Engineer: The target is a YokE-like PH domain-containing protein from Halobacteria: MIDVPGSSDGSDAMHDDAPDSNPLVSCGFQDGTLHVYDERIHIERPGRSKFADKQIRIGDVRDITYEGRLVISYLQIEQAGVENDEGGFLSTPVDENTVHFGRGKRDCAKRARDAIRDAAELW

The starting binder is a nanobody: EVQLVESGGGLVQPGRSLTLSCAASGSTISNDYMGWYRQAPGKQRELVAAIEGSDPSSADSVKGRFTISRDNAKNSIYLQMNSLRPEDTALYYCARYDMINPGDSYWGQGTQVTVSS

In silico complex, binder last:
Amino acid sequence: MIDVPGSSDGSDAMHDDAPDSNPLVSCGFQDGTLHVYDERIHIERPGRSKFADKQIRIGDVRDITYEGRLVISYLQIEQAGVENDEGGFLSTPVDENTVHFGRGKRDCAKRARDAIRDAAELW
Amino acid sequence: EVQLVESGGGLVQPGRSLTLSCAASGSTISNDYMGWYRQAPGKQRELVAAIEGSDPSSADSVKGRFTISRDNAKNSIYLQMNSLRPEDTALYYCARYDMINPGDSYWGQGTQVTVSS
Repeated sequence: MIDVPGSSDGSDAMHDDAPDSNPLVSCGFQDGTLHVYDERIHIERPGRSKFADKQIRIGDVRDITYEGRLVISYLQIEQAGVENDEGGFLSTPVDENTVHFGRGKRDCAKRARDAIRDAAELW
Repeated sequence: EVQLVESGGGLVQPGRSLTLSCAASGSTISNDYMGWYRQAPGKQRELVAAIEGSDPSSADSVKGRFTISRDNAKNSIYLQMNSLRPEDTALYYCARYDMINPGDSYWGQGTQVTVSS
């Protein structure tokens, strides 16, 4: 009996091996572009950055901090096994899991924070 | 190595104006996020004004009275302080924030402003 007909529909415009399926949120910050996917986060760094591009599995995310400040705001992703910089007395945190932005990017940063919280099931 | 040198501080009467200058050397600051901070005796250092590119902003405590500006030809930023009050008495610092590498942010040594009769 022929019981496999429709299963061979190769409307395979989808590429299961595509590493960059459309992100839930993308935010272009000055020290890095943050892409949020349902299973990972990608931080793309500019060439002059001291940090390399980085991938973070959503399963490794433990928290995310948004700090809105008058001048320089930041998002910081707490990742299992990675120590975050807490910043100094008058300094902003700086590490591979932190991105910084000015006033014009605050709305995008909040969308990214919320998308990460939803994907990582953080409440 | 970037060096920031503040100048223009001094003793002024309440209600008067003063302009602080911050000249940079060792590197251009034309694309950097720059700011003015102040620290009064017994208080934490606070940001009073900042400029990102050509977009200035001021803290609420000084809004309408203090204005930051940039002159790229002189590799400098300025703080115009109008309607000075005794509570503006502080050591004023210029700061450079590197938006690509924020850990490379840098401070000047400060210039004293004293507002008193």

Where do they meet?

Analyst: Mostly on the target's loops. The binder's CDR3 lies against target Pro46, Arg48, Ser49 and Lys50, while CDR2 reaches target Arg103. CDR1 and the framework help cover the target's hydrophobic Leu70, Val71, Ile72 and Leu90. Numbering runs sequentially along each chain, without an antibody scheme. All structures and outcomes here are computed predictions, untested by experiment.

Engineer: What comes of proline 56 to threonine in CDR2, with glycine 103 to leucine in CDR3?

Analyst: Predicted affinity is about the same. Position 56 has no stable contact either way. Leucine rests against target Val94, which glycine only grazes, and binder Tyr37 gains contact with target Leu90. The extra packing brings no clear benefit, so the starting design stays.

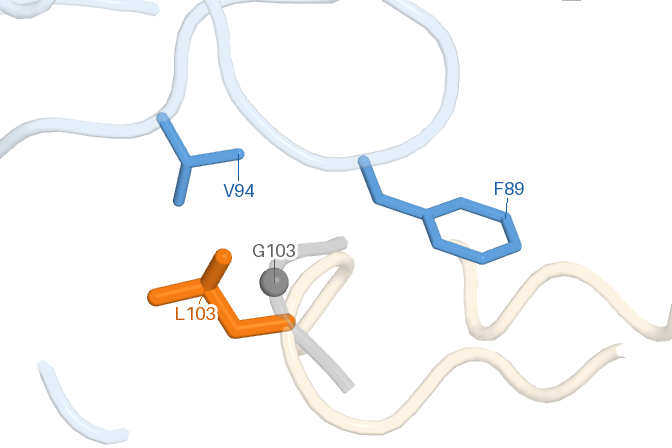
Glycine 103 to leucine near target Phe89 and Val94, with the old residue gray, the new one orange and the target's residues blue. The close-ups each come from a single predicted structure, whose polar contacts are dashed; the discussion ignores those that don't recur across predictions.

Engineer: And isoleucine 100 to tyrosine, in CDR3?

Analyst: Predicted affinity falls sharply. Isoleucine fits against target Pro46, Arg48 and Ser49, whereas the tyrosine candidate cannot be placed reliably. The large ring may be too bulky for that loop.

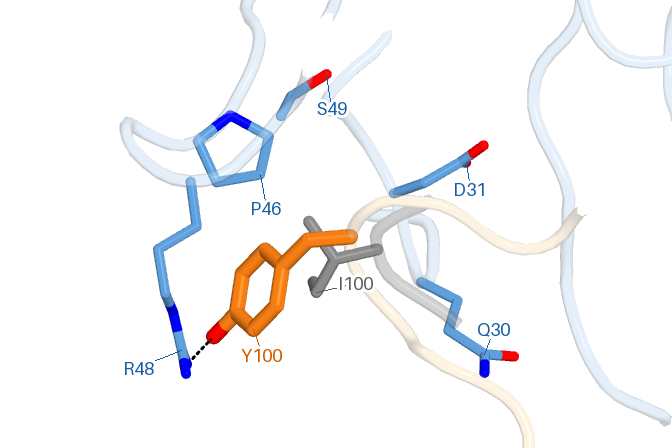
Isoleucine 100 to tyrosine, with target Pro46, Arg48 and Ser49.

Engineer: What about isoleucine 100 to phenylalanine, with aspartate 104 to glutamate?

Analyst: Predicted affinity is lower, and the binding geometry is uncertain. Phenylalanine puts another ring at the same loop, while glutamate lengthens the side chain that forms a salt bridge with target Lys50. Either mutation could be responsible.

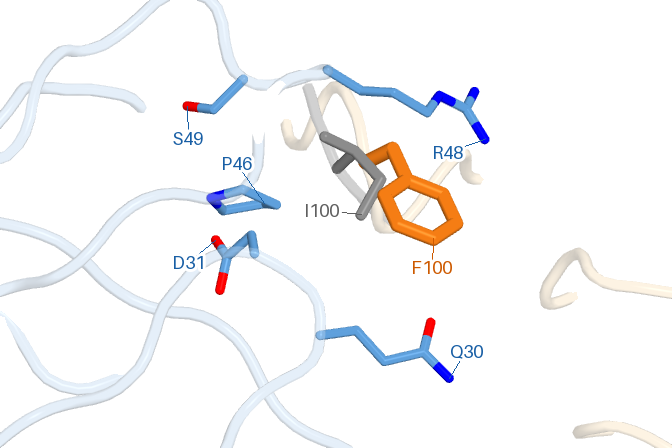
Isoleucine 100 to phenylalanine, with target Pro46, Arg48 and Ser49.

Engineer: How does aspartate 98 to glutamine fare with isoleucine 100 to threonine?

Analyst: This candidate has much lower predicted affinity and no dependable placement. Glutamine removes the charge that pairs with target Arg48. Threonine keeps isoleucine's branching but brings a hydroxyl to a packing position. Both could weaken the hold on that loop.

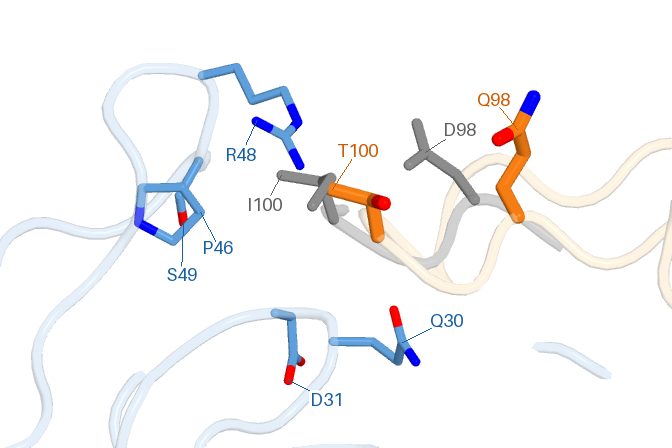
Aspartate 98 to glutamine and isoleucine 100 to threonine, near target Pro46, Arg48 and Ser49.

Engineer: And aspartate 98 to phenylalanine, with methionine 99 to tyrosine?

Analyst: Predicted affinity falls steeply again. Phenylalanine cannot form the salt bridge to target Arg48, and a rigid ring replaces the flexible methionine lying against target Gln30 and Ile72. No trustworthy structure emerges to show which matters more.

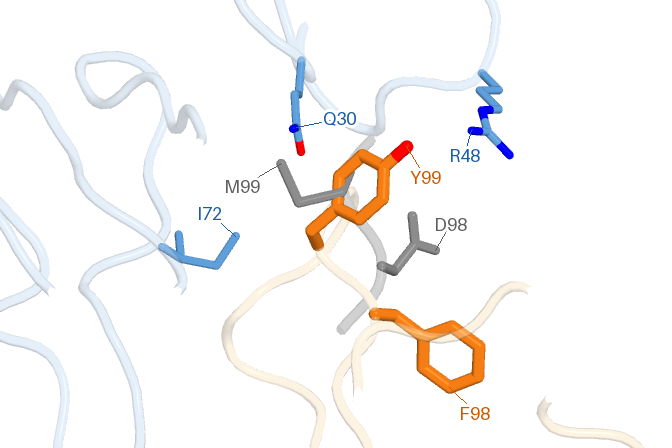
Aspartate 98 to phenylalanine and methionine 99 to tyrosine, near target Gln30, Arg48 and Ile72.

Engineer: What does tyrosine 33 to proline, in CDR1, do alongside aspartate 98 to alanine?

Analyst: Predicted affinity falls, so the start remains the best design so far. Binder Tyr33 lies against target Val71 and Ile72 and hydrogen-bonds to the Val71 backbone. Proline cannot make that bond, and alanine cannot pair with target Arg48. Where this candidate sits is unclear.

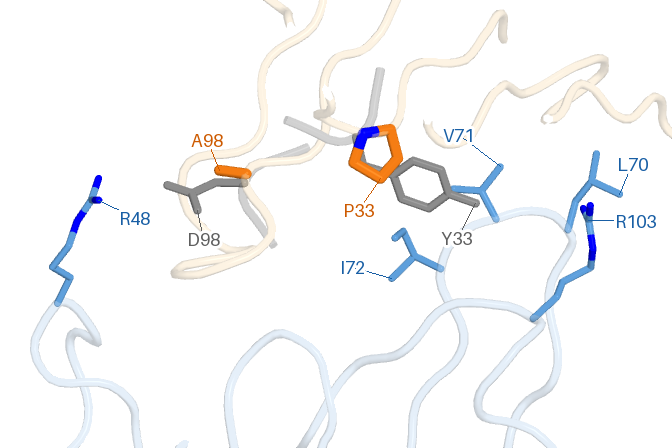
Tyrosine 33 to proline and aspartate 98 to alanine, near target Arg48, Val71 and Ile72.

Engineer: And tyrosine 33 to proline alone?

Analyst: Predicted affinity rises, making this the best design so far. Proline gives up target Val71 but still touches Ile72, and binder Asp55 gains a backbone hydrogen bond to target Arg103. The smaller residue may let the neighboring loop settle closer. The comparison also points to the alanine at 98 as the previous candidate's liability.

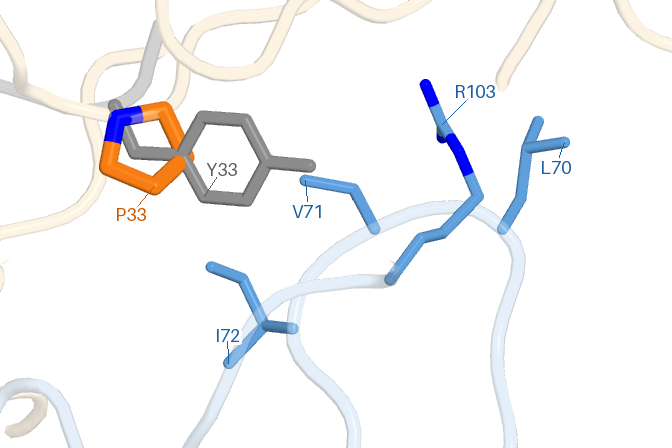
Tyrosine 33 to proline, with target Leu70, Val71, Ile72 and Arg103.

Engineer: With Pro33 carried forward, what about tyrosine 97 to phenylalanine in CDR3?

Analyst: Predicted affinity holds level, and the mutation is not kept. The ring retains target Ile72 and Leu90 and adds Val71. Binder Met99 picks up target Ile72 and Phe101, while binder Pro33 loses Ile72. The hydroxyl appears dispensable.

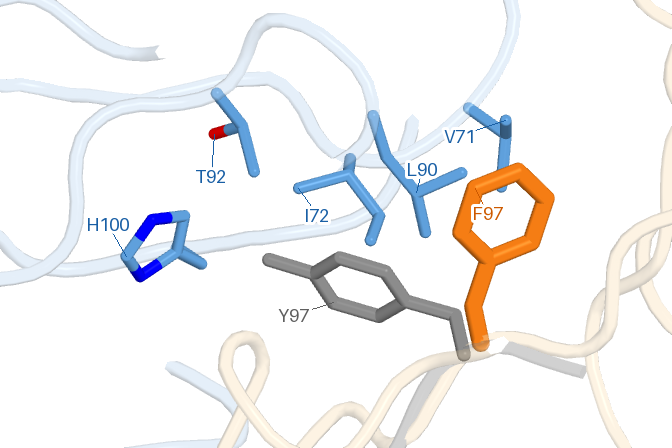
Tyrosine 97 to phenylalanine, with target Val71, Ile72 and Leu90.

Engineer: What happens with proline 56 to leucine?

Analyst: There is a large fall in predicted affinity, with no reliable placement. Proline only brushes target Arg103, so contacts do not explain it. Threonine is tolerated here in an earlier pair, which suggests trouble with leucine itself or with the changed background.

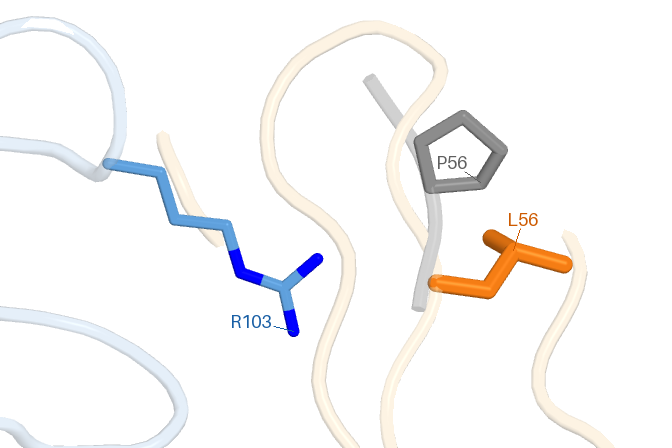
Proline 56 to leucine, beside target Arg103.

Engineer: How about tyrosine 97 to asparagine?

Analyst: Predicted affinity is essentially unchanged, so tyrosine stays. Asparagine keeps the contact with target Ile72 and lets go of Leu90. This position apparently does not need an aromatic ring.

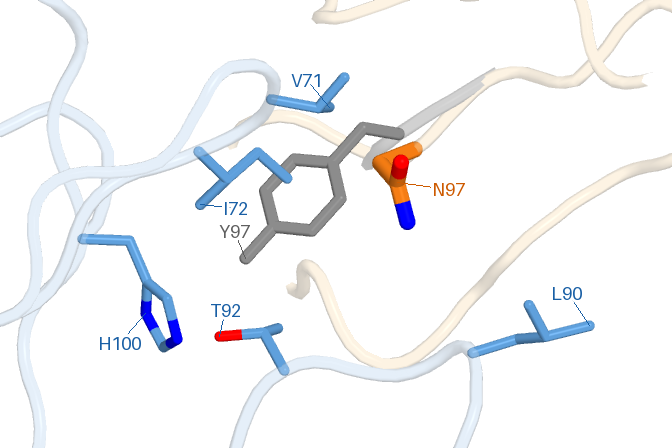
Tyrosine 97 to asparagine, with target Val71, Ile72 and Leu90.

Engineer: And methionine 99 to leucine?

Analyst: Predicted affinity hardly moves. Both hydrophobic side chains lie against target Gln30, and leucine adds a backbone hydrogen bond to it without evident gain. Methionine stays.

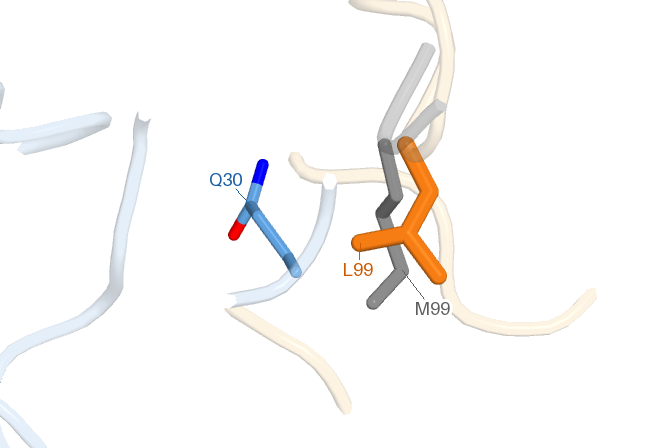
Methionine 99 to leucine, beside target Gln30.

Engineer: Further along CDR3, what does proline 102 to lysine do?

Analyst: Predicted affinity is far lower, and the complex is no longer well defined. Proline rests on target His100 and probably stiffens the binder's loop. Lysine is flexible and brings positive charge toward a site that already carries Arg48 and Lys50, and either property could hurt.

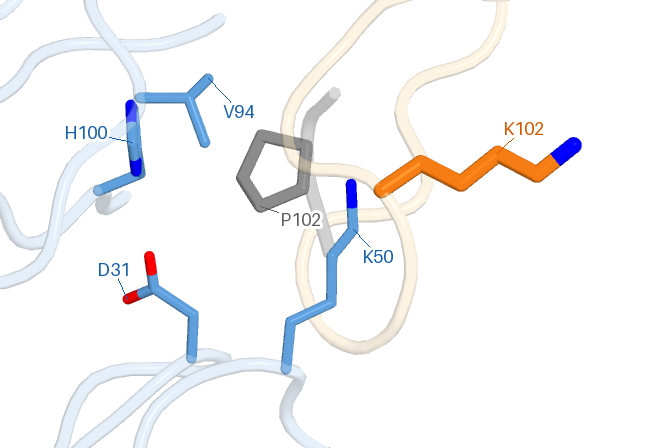
Proline 102 to lysine, with target Asp31, Lys50, Val94 and His100.

Engineer: And serine 105 to aspartate, in the same loop?

Analyst: Predicted affinity falls. Serine touches target Phe89, whereas aspartate finds no lasting partner, and binder Asp55 loses its backbone hydrogen bond to target Arg103. A charge is plausibly unwelcome beside this hydrophobic patch.

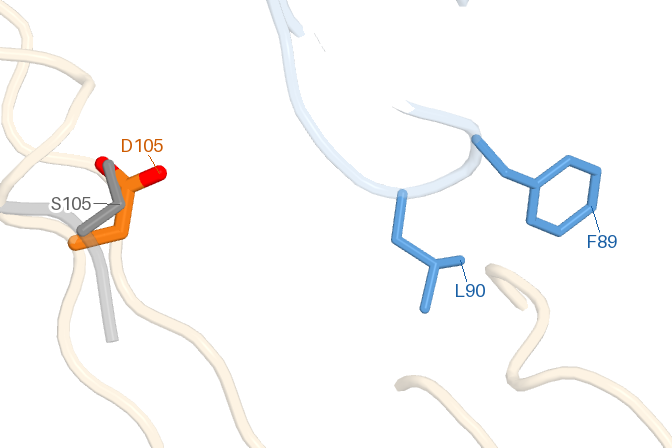
Serine 105 to aspartate, with target Phe89 and Leu90.

Engineer: What about isoleucine 100 to leucine, with serine 105 to proline?

Analyst: Predicted affinity is lower, and the binder shifts. Leucine keeps target Arg48 but loses Pro46 and Ser49, while proline leaves target Phe89 and only skims Leu90. Binder Asp104 gains a hydrogen bond to target Ser91. However, the binder loses its Asp98 salt bridge, Pro33 packing and Asp55 backbone bond. Neither mutation can be singled out.

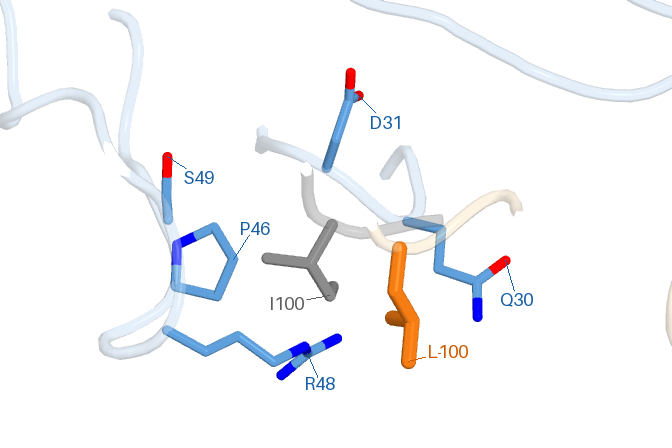
Isoleucine 100 to leucine, with target Pro46, Arg48 and Ser49.

Engineer: How does serine 57 to tryptophan in CDR2 fare with isoleucine 100 to tyrosine?

Analyst: Predicted affinity falls a long way, leaving no credible placement. Serine touches target Leu70 and hydrogen-bonds to target Arg103, and tryptophan might crowd them. But tyrosine at 100 causes a large fall by itself, so the tryptophan's effect is unknown.

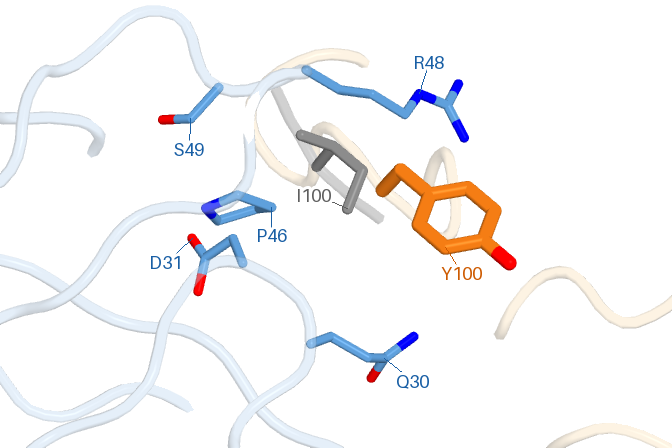
Isoleucine 100 to tyrosine, with target Gln30, Pro46, Arg48 and Ser49.

Engineer: And serine 57 to alanine, with serine 58 to alanine?

Analyst: Predicted affinity is higher, and both mutations join the best design so far. Binder Ala57 stays against target Leu70 but lacks the hydrogen bond to target Arg103, while position 58 only grazes Leu70 either way. Binder Glu52 now lies against that arginine and forms a salt bridge with it. Trading a hydrogen bond for a charge pair may explain the gain, though the two alanines' effects are not separated.

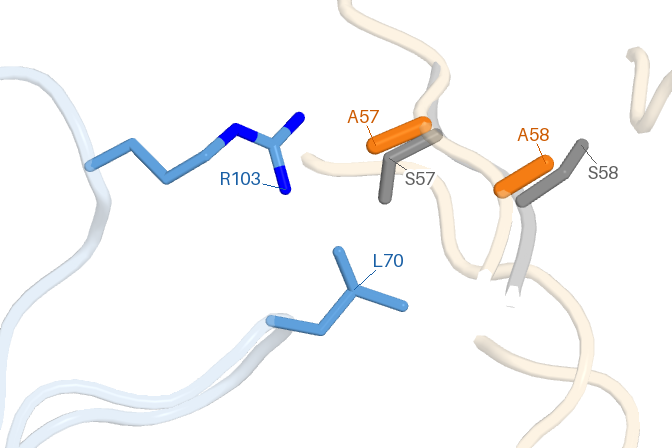
Serine 57 to alanine and serine 58 to alanine, near target Leu70 and Arg103.

Engineer: On that design, what about tyrosine 97 to threonine with isoleucine 100 to valine?

Analyst: Predicted affinity rises, and both are carried forward. Threonine keeps target Ile72 but releases Val71 and Leu90. Valine, one carbon smaller than isoleucine, still meets target Pro46, Arg48 and Ser49. Binder Arg45 now reaches target Leu90, while binder Ser105 and Trp107 leave target Phe89, and binder Glu52 loses its packing against target Arg103. Smaller side chains may seat CDR3 more comfortably, but the credit belongs to the pair.

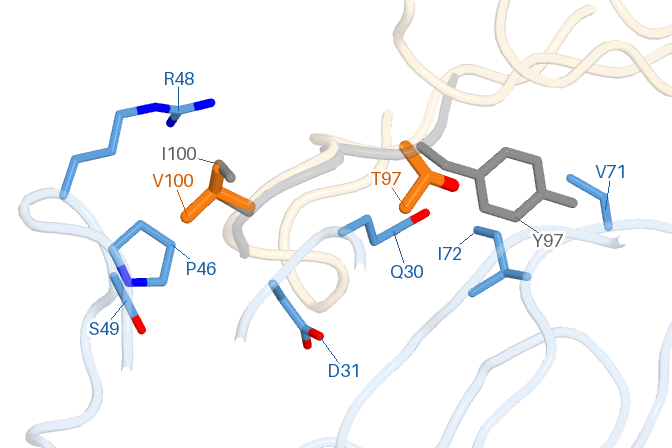
Tyrosine 97 to threonine and isoleucine 100 to valine, near target Pro46, Arg48, Ser49 and Ile72.

Engineer: And valine 100 to proline?

Analyst: Predicted affinity is much lower, so valine stays. The binder moves, and proline sits against target Val94 and His100, having left Pro46, Arg48 and Ser49. Binder Asp55, Asp98 and Met99 gain packing, but binder Pro33, Arg45 and Glu52 lose target Ile72, Leu90 and Val71, respectively. Proline's constrained backbone probably reshapes CDR3.

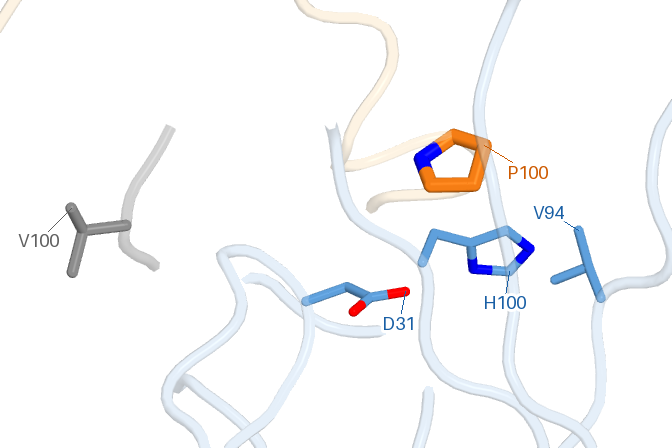
Valine 100 to proline, with the old binder overlaid on the new pose, near target Asp31, Val94 and His100.

Engineer: Which candidate is best overall?

Analyst: The one carrying Pro33, Ala57, Ala58, Thr97 and Val100. Its predicted affinity is far higher than the starting design's, and its interface is modelled with moderate confidence.

Its sequence is: EVQLVESGGGLVQPGRSLTLSCAASGSTISNDPMGWYRQAPGKQRELVAAIEGSDPAAADSVKGRFTISRDNAKNSIYLQMNSLRPEDTALYYCARTDMVNPGDSYWGQGTQVTVSS

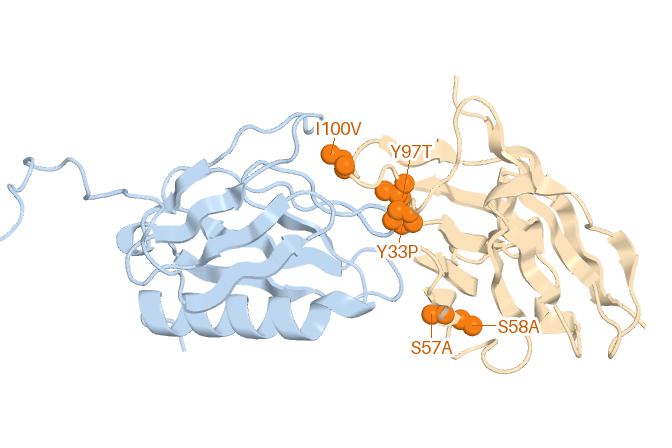
The whole final complex, with the target pale blue, the binder pale orange and the side chains that differ from the start as orange spheres.

Engineer: What does this target want from a binder?

Analyst: The predictions favor a CDR3 fitted closely to the target loop from Pro46 to Lys50. Binder Asp98 supplies a negative charge for target Arg48, binder Asn101 hydrogen-bonds to that loop's backbone, and binder Pro102 rests on target His100. Binder position 100 does best with a compact hydrophobic side chain branched near the backbone, valine or isoleucine. Position 97 is more forgiving, with every variant keeping contact with target Ile72, and position 99 accepts methionine or leucine.

Elsewhere, they favor small binder residues, Pro33, Ala50 and Ala57, against target Leu70 to Ile72, and the binder's acidic Glu52 and Asp55 around target Arg103. Framework residues cover target Phe89 and Leu90.

They weigh against aromatics or proline at binder position 100, removing the charge at 98, leucine at 56, lysine at 102 and aspartate at 105. Added contacts alone do not reliably raise predicted affinity, and every gain here comes with smaller side chains.